Variants of a minibinder against a bacterial YegS/DAGK C-terminal domain-containing protein

The starting design was an 81-residue helical minibinder that could not be placed on its target with any certainty. That target was a bacterial YegS/DAGK C-terminal domain-containing protein, possibly represented here by just one domain.

Target sequence: MPERNNRADYLGNWQFITEISPKLKVASNEKEIIALYESGESLIGLQGGDLYESLGGRGLGERESNKGTIGLKLDLGQLVIGQSNYLFASYCKISKPLKPWYTIWVINSPIIGHRRISPKSHPADGLLDIVEFSLSFRQSLKAYKRSTSGDHLPHPHIKTSKKRTYKINERGKRKVVIDGKKISYSNEVSVSVIPHAIAVVLL

Starting design: MTTKKELFDFIKFHFFDFDQAELLEKLRKAIDSMSDDQFDEFLGFFDDDDGMPEKDEGFDELPYIKEMKKFLKERQRINLN

In silico complex, binder last:
């Protein structure tokens, strides 16, 4: 049977009941989440980072001793530049090198660095939120201030959309950053969602 | 409108992707030491919204970063004299 996964299917199936092993590996940030996923861990304990904060932290991770703990299936993002592949847990940021406030955010986590860059993002709906900023420097400063509450949206020069894949092919190179780490400057960038790539519990 | 803290945090957020504690501390001190007129002049450095011609420049060679470092270094020298 072919599976056509859409947002409703992913959100309907992202929660499950699990038991916590004493050997549970724990991540405190997005870098550690990716490292544990790549090492083959099937369940990851979260205790910090953008995804942890976005999911409500300790509040959602409350446990029931008789029936187990709520686990969550979360999306990851995949960045492709040439022959290289990278994973990210929170975001990919693609910006003009000379005016880095002209940015495109490809977002998995609704809260990034304690800010709500895309308040309607969900890290388990099988989609990435694309937020394209085309603001002047001074407008970008104002948007940055308002982004703590998400009040920078809507705006005529900030475009938002939801996609499974986002591609850029432009003449000028762009600075590409995932989860706070610079990857490269590139003309061509492809970013896609990996739905329900990891399973977590909130600690 | 724009406060010194907001500008510092914005620059850190957009220009610095790794821990550069020494440079960030110099930037913070330089911004904190500005008069209102100096702060307005510094903000004006970023007012040119025209894109530079498309050029292949490395991340560490952003023209605005270079000019900002020069501006901060001159202000550190003046304030420490």
């Amino acid at each position: 049977m072919p599976e056509r996964n859409n947002r409703a299917d992913y959100l309907g199936n992202w929660q499950f009941i699990t038991e916590i092993s004493p050997k549970l590996k724990v991540a405190s940030n997005e870098k550690e989440i990716i490292a544990l996923y790549e090492s083959g861990e099937s369940l990851i304990g979260l205790q910090g980072g953008d995804l942890y904060e976005s999911l409500g932290g300790r509040g959602l991770g409350e446990r029931e001793s008789n029936k187990g703990t709520i686990g969550l299936k979360l999306d990851l993002g995949q960045l492709v530049i040439g022959q290289s592949n990278y994973l990210f847990a929170s975001y990919c940021k693609i910006s003009k090198p000379l005016k880095p406030w002209y940015t495109i955010w490809v977002i998995n986590s609704p809260i990034i660095g304690h800010r709500r860059i895309s308040p309607k993002s969900h890290p388990a709906d099988g989609l990435l939120d694309i937020v394209e900023f085309s603001l002047s420097f001074r407008q970008s400063l104002k948007a940055y201030k308002r982004s703590t509450s998400g009040d920078h949206l809507p705006h005529p020069h900030i475009k938002t959309s939801k996609k499974r894949t986002y591609k850029i092919n432009e003449r000028g190179k762009r600075k590409v950053v995932i989860d706070g780490k610079k990857i490269s400057y590139s003309n061509e960038v492809s970013v896609s969602v990996i739905p329900h790539a990891i399973a977590v519990v909130l600690l | 409108m724009t406060t010194k803290k907001e500008l510092f945090d914005f620059i850190k957020f957009h220009f610095f992707d790794f821990d550069q504690a020494e440079l960030l501390e110099k930037l913070r001190k330089a911004i904190d030491s500005m008069s209102d007129d100096q702060f307005d002049e510094f903000l004006g450095f970023f007012d040119d919204d025209d894109g530079m011609p498309e050029k292949d420049e490395g991340f560490d060679e952003l023209p605005y970063i270079k000019e900002m470092k020069k501006f901060l270094k001159e202000r550190q020298r003046i304030n420490l004299n």

All structures and effects on binding came from calculation, not experiment. Each variant was made from, and compared with, the best design so far, called the baseline. Residues belong to the binder unless identified as the target's.

1. Introducing p.His14Asn in helix 1 and p.Leu62Asp in a loop gave no real shift in predicted binding. Neither the starting design nor the variant had a reliable position on the target, so there were no contacts to compare. The starting design remained the baseline.

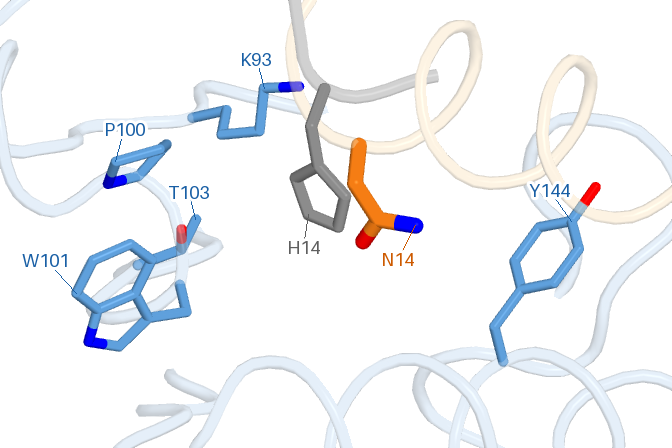
The p.His14Asn site, with the old side chain in gray, the new one in orange, and target residues including Lys93, Pro100 and Trp101 in blue. These views use one predicted model apiece and draw its polar contacts as dashes; only those that persist from model to model count as bonds in the text.

2. Set against the baseline, the variant with the loop mutations p.Phe18Asp and p.Glu61Lys was predicted to bind better. The binder now took up a defined position, with Asp18 forming a salt bridge to the target's Lys31 and resting against its Gly180, joined to it by a hydrogen bond between backbones. Lys61 found no lasting partner. An acid can pair with lysine as phenylalanine cannot, but this variant did not separate the two mutations. Both were carried forward.

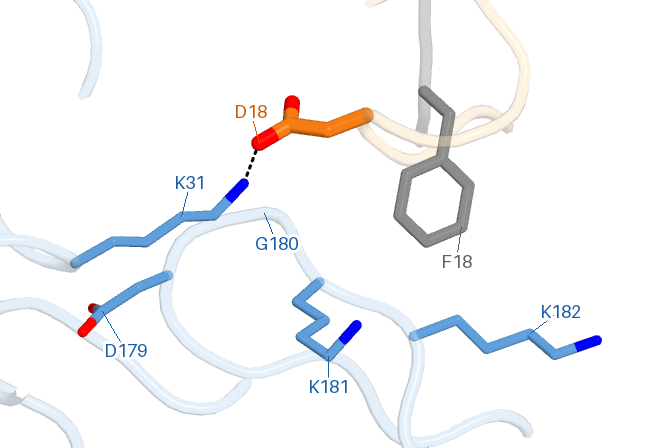
The p.Phe18Asp site, with target residues including Lys31, Asp179 and Gly180.

3. The computed binding outcome for p.Leu62Asp alone was a large gain over the baseline. Leu62 had only grazed the target's Leu98, whereas Asp62 made a salt bridge to its Lys175 and a hydrogen bond to its Tyr185, both natural partners for a carboxylate. Phe59 moved from target Leu98 to Tyr185, while Leu43 and Pro63 gained contacts with target Phe137 and Pro97, respectively. The mutation was kept. Its benefit may have been hidden in variant 1 by p.His14Asn, or by the absence of Asp18 and Lys61.

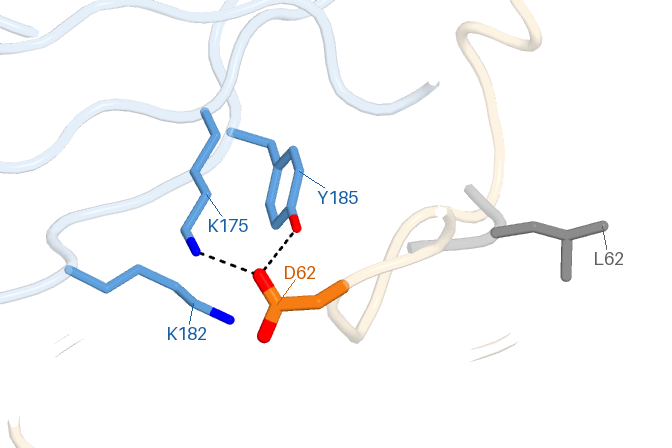
The p.Leu62Asp site with target Lys175, Lys182 and Tyr185, the old binder superimposed on the new pose.

4. The variant with p.Glu6Asp in helix 1 and p.Leu43Phe in helix 3 looked, in the prediction, like a far worse binder than the baseline. The shorter acid at position 6 kept the salt bridge to target Lys145. Position 43 exchanged the target's Phe137 for its Leu141, and the binder sat differently. The bulkier ring may have fitted poorly, although neither mutation was tested alone. Both were dropped.

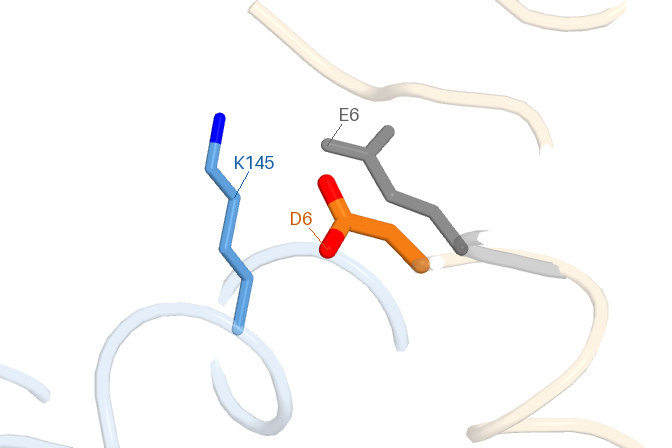
The p.Glu6Asp site, with target Lys145.

5. Introducing p.Tyr64Met in helix 4 brought a steep decline in predicted binding. Tyr64 had lain against the target's Leu98, Pro100 and Trp101, while methionine only brushed its Pro97 and Leu98. The binder shifted, bringing His14 onto target Pro100 but costing Asp18 its salt bridge to target Lys31 and its packing against target Gly180. This baseline apparently relied on the broad ring to cover the hydrophobic loop, and Tyr64 stayed.

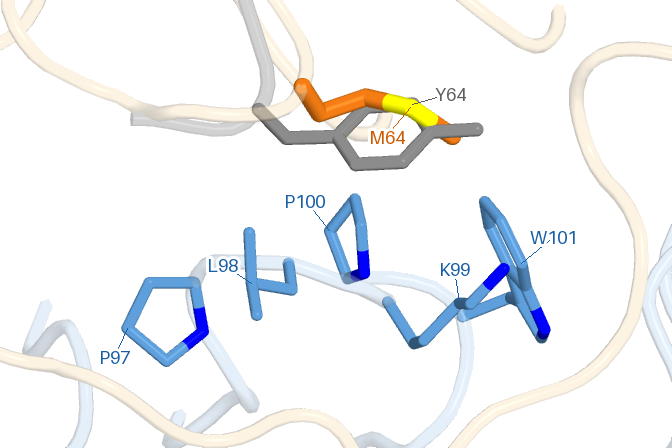
The p.Tyr64Met site, with the target's Pro97 through Trp101.

6. Compared with the baseline, the variant with the loop mutations p.Lys55Gln and p.Asp62His was computed to bind worse. Gln55 settled against target Pro97 and Tyr185, where Lys55 had merely skimmed target Leu98. His62, however, replaced the salt bridge and hydrogen bond of Asp62 with faint contacts. Asp18 also lost its salt bridge, and Phe59 left target Tyr185. Removing a negative charge beside the target's lysines was a plausible cause, though not an isolated one. Neither mutation was kept.

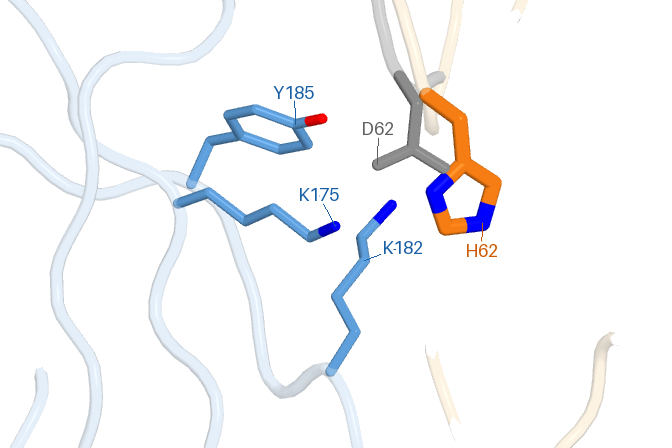
The p.Asp62His site, with target Lys175, Lys182 and Tyr185.

7. The modelled binding outcome for p.Lys61Glu, which restored the starting loop residue, was a large loss. Lys61 had hydrogen-bonded through its backbone to target Tyr185 in this baseline, and the variant could no longer be placed reliably. A backbone bond does not explain a side-chain preference, though another acid might have disturbed an already acidic binder loop. Lys61 evidently mattered in its own right here and was retained.

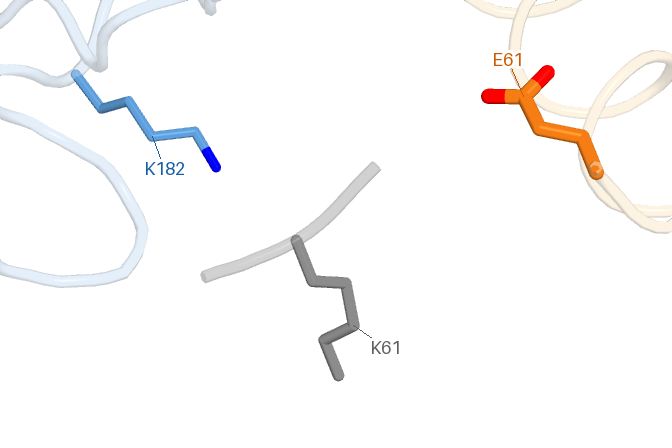
The p.Lys61Glu site with target Lys182, the variant superimposed on the earlier design's pose.

8. The variant with p.Phe59Leu and p.Lys61Val, both in that loop, looked like a much weaker predicted binder than the baseline. Phe59 had rested on target Pro97 and Tyr185, near the backbone bond from Lys61, but the variant had no dependable placement. Aromatic rings sit well against proline and tyrosine, so losing one may have hurt, although losing Lys61 could have been enough. The baseline stood.

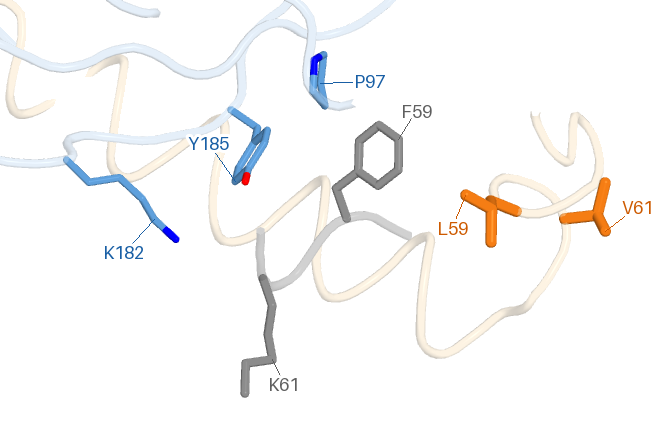
The p.Phe59Leu and p.Lys61Val sites with target Pro97, Lys182 and Tyr185, the variant superimposed on the earlier design's pose.

9. Introducing p.Thr2Val in the N-terminal loop produced a sharp fall in expected binding. Thr2 had leaned on target Leu141, and with valine the binder's position became uncertain. The contacts did not explain this, since valine is similar in size and should suit a leucine. The threonine hydroxyl may have helped cap the start of helix 1. Thr2 stayed.

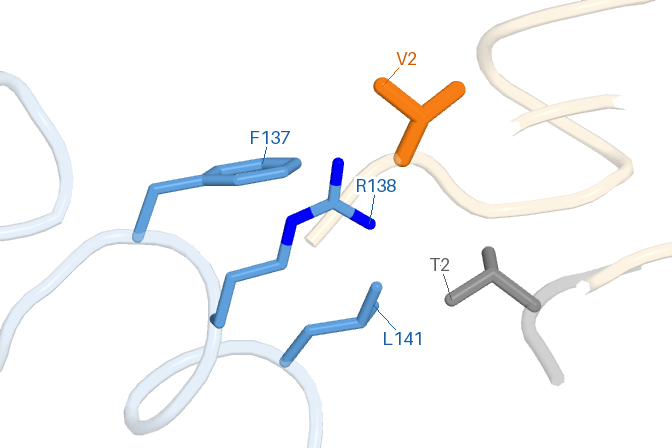
The p.Thr2Val site with target Phe137, Arg138 and Leu141, the variant superimposed on the earlier design's pose.

10. Against the baseline, p.Asp17Thr in a loop with p.Tyr64Ser in helix 4 was predicted to bind far worse. Position 17 gave up a salt bridge to the target's Lys175, stayed against its Lys182 and added its Val177. Ser64 kept no consistent hold on the hydrophobic loop that tyrosine had covered, and the binder adopted another pose. This resembled variant 5, although the lost salt bridge may have contributed. The pair was set aside.

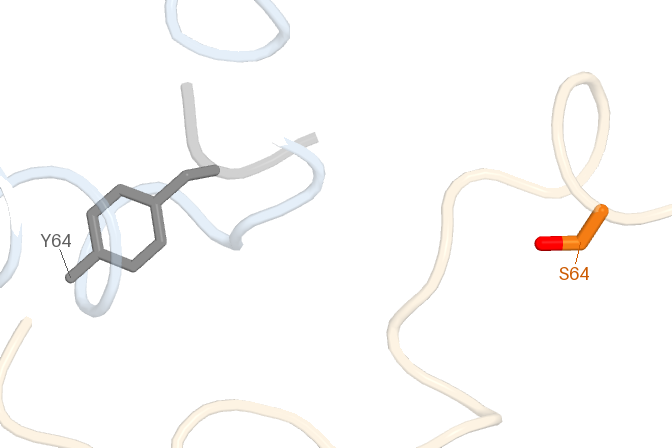
The p.Tyr64Ser site, with the old binder superimposed on the new pose and no target residue near enough to show.

11. The computed binding outcome for the loop mutations p.Asp18Leu and p.Gln20Glu was a heavy loss. Asp18 had engaged target Lys31 and Gly180, while Gln20 had scarcely reached target Lys175. The variant had no trustworthy pose. Leucine cannot form a salt bridge, which made position 18 the likelier cause without clearing position 20. Neither mutation was kept.

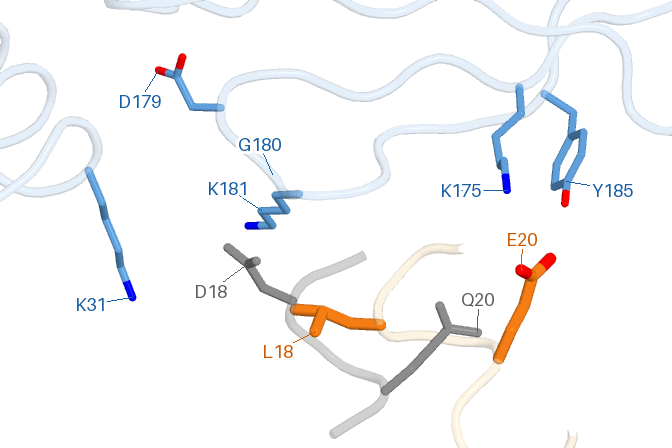
The p.Asp18Leu and p.Gln20Glu sites, with target residues including Lys31, Lys175 and Gly180.

12. The p.Asp49Leu variant, altered in helix 3, looked in the model like a far better binder than the baseline. Asp49 had lain against the target's Lys99 without forming a salt bridge, whereas Leu49 nestled against its Leu98 and Trp101. Phe46 and Asp50 also gained contact with target Trp101, Asp50 adding a hydrogen bond, while Tyr64 let go of it. A nonpolar side chain probably matched this greasy patch better than a charge did. The mutation joined the baseline.

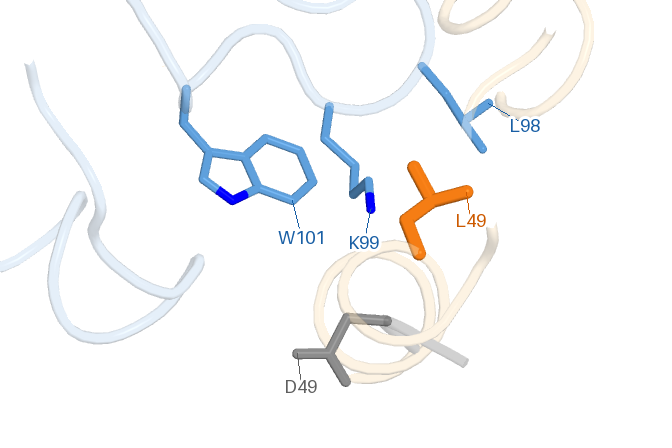
The p.Asp49Leu site with target Leu98, Lys99 and Trp101, the old binder superimposed on the new pose.

13. Introducing p.Thr2Asp with p.Leu49Tyr led to a decline in predicted binding. Asp2 lost the contact with target Leu141. Tyr49 still met target Leu98 and Trp101, but Met52 and Glu67 both came away from that leucine. The larger ring may have crowded its neighbours, or position 2 may again have been sensitive to change. Both mutations were dropped.

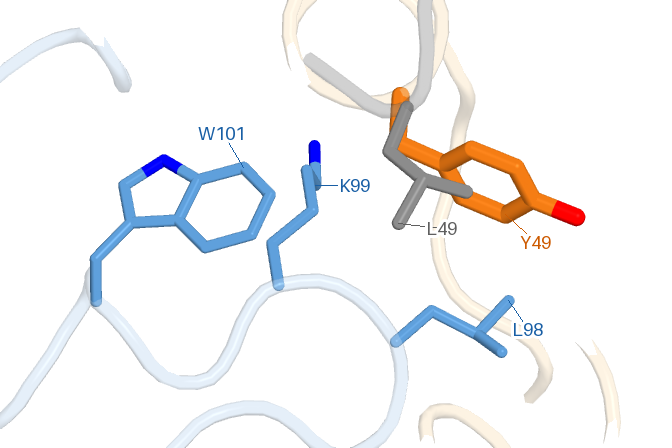
The p.Leu49Tyr site, with target Leu98, Lys99 and Trp101.

14. Relative to the baseline, p.Asp17Thr with p.Tyr64Ser was computed to bind better. As in variant 10, Thr17 gave up the salt bridge and lay against target Val177 and Lys182. This time Ser64 preserved the backbone hydrogen bond to target Pro97 and the contacts with target Leu98 and Pro100, losing tyrosine's hydrogen bond to target Lys175. His14 traded a backbone bond to target Lys93 for packing against target Pro100 and Trp101, and Asp50 settled against target Tyr102. Phe46 and Asp47 lost packing against target Trp101 and Arg138, respectively. Only Leu49 distinguished this design from variant 10, suggesting that its grip on the hydrophobic loop had made the tyrosine ring dispensable. Both mutations were kept, with their separate contributions unknown.

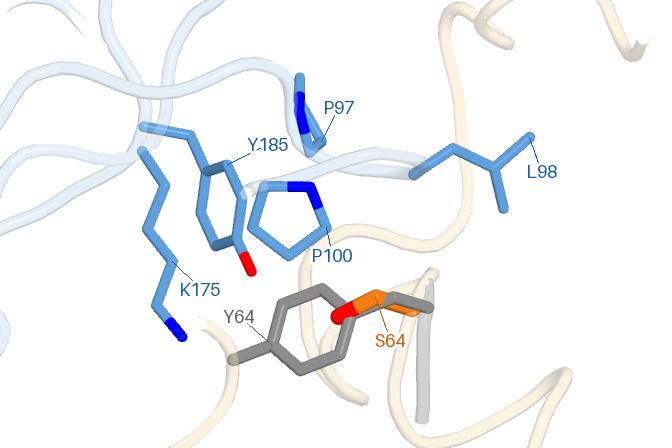
The p.Tyr64Ser site, with target residues including Pro97, Leu98, Pro100 and Lys175.

15. The predicted binding outcome for p.Glu6Ala in helix 1 was a wash. The salt bridge to the target's Lys145 gave way to glancing contacts with its Leu141 and Tyr144. That ion pair apparently added little, as is common for salt bridges exposed to water. Glu6 stayed.

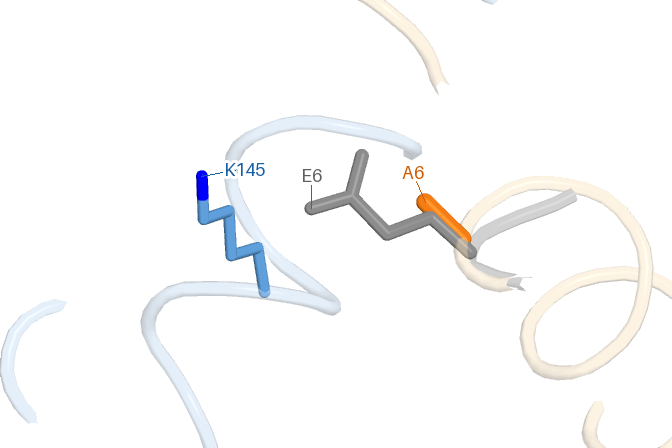
The p.Glu6Ala site, with target Lys145.

The best design overall was variant 14, which carried p.Asp17Thr, p.Phe18Asp, p.Asp49Leu, p.Glu61Lys, p.Leu62Asp and p.Tyr64Ser. It had a confidently modelled interface and was predicted to bind far better than the start.

Final design: MTTKKELFDFIKFHFFTDDQAELLEKLRKAIDSMSDDQFDEFLGFFDDLDGMPEKDEGFDKDPSIKEMKKFLKERQRINLN

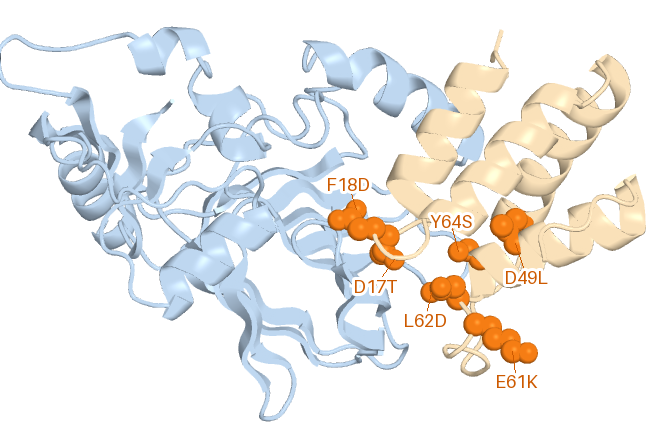
The whole final complex, with the target in pale blue, the binder in pale orange and side chains that differ from the start as orange spheres.

Against this target, the predictions favored nonpolar cover for the loop bearing its Pro97, Leu98, Pro100 and Trp101. Leucine at binder position 49 was the clearest example, accompanied by Phe15, Met52, Phe59 and Pro63. The target's helical surface around Phe137, Leu141 and Tyr144 was met by the binder's Leu7, Phe10, Phe13, Leu43 and Phe46, although none of these was varied alone. The predictions also favored acids facing particular target lysines: Asp62 opposite Lys175 and Lys182 and, on evidence from paired mutations, Asp18 opposite Lys31. Other salt bridges, from binder positions 6 and 17, could be given up.

The models preferred Lys61 and Thr2 more strongly than their contacts explained, and argued against glutamate at 61, valine at 2, and variants lacking the acid at 18 or 62. Aromatic replacements at 43 and 49 were suspect, though tested only in pairs. Position 64 depended on its surroundings: variants that removed the tyrosine fared badly before Leu49 was present, whereas afterwards serine, together with Thr17, was favored.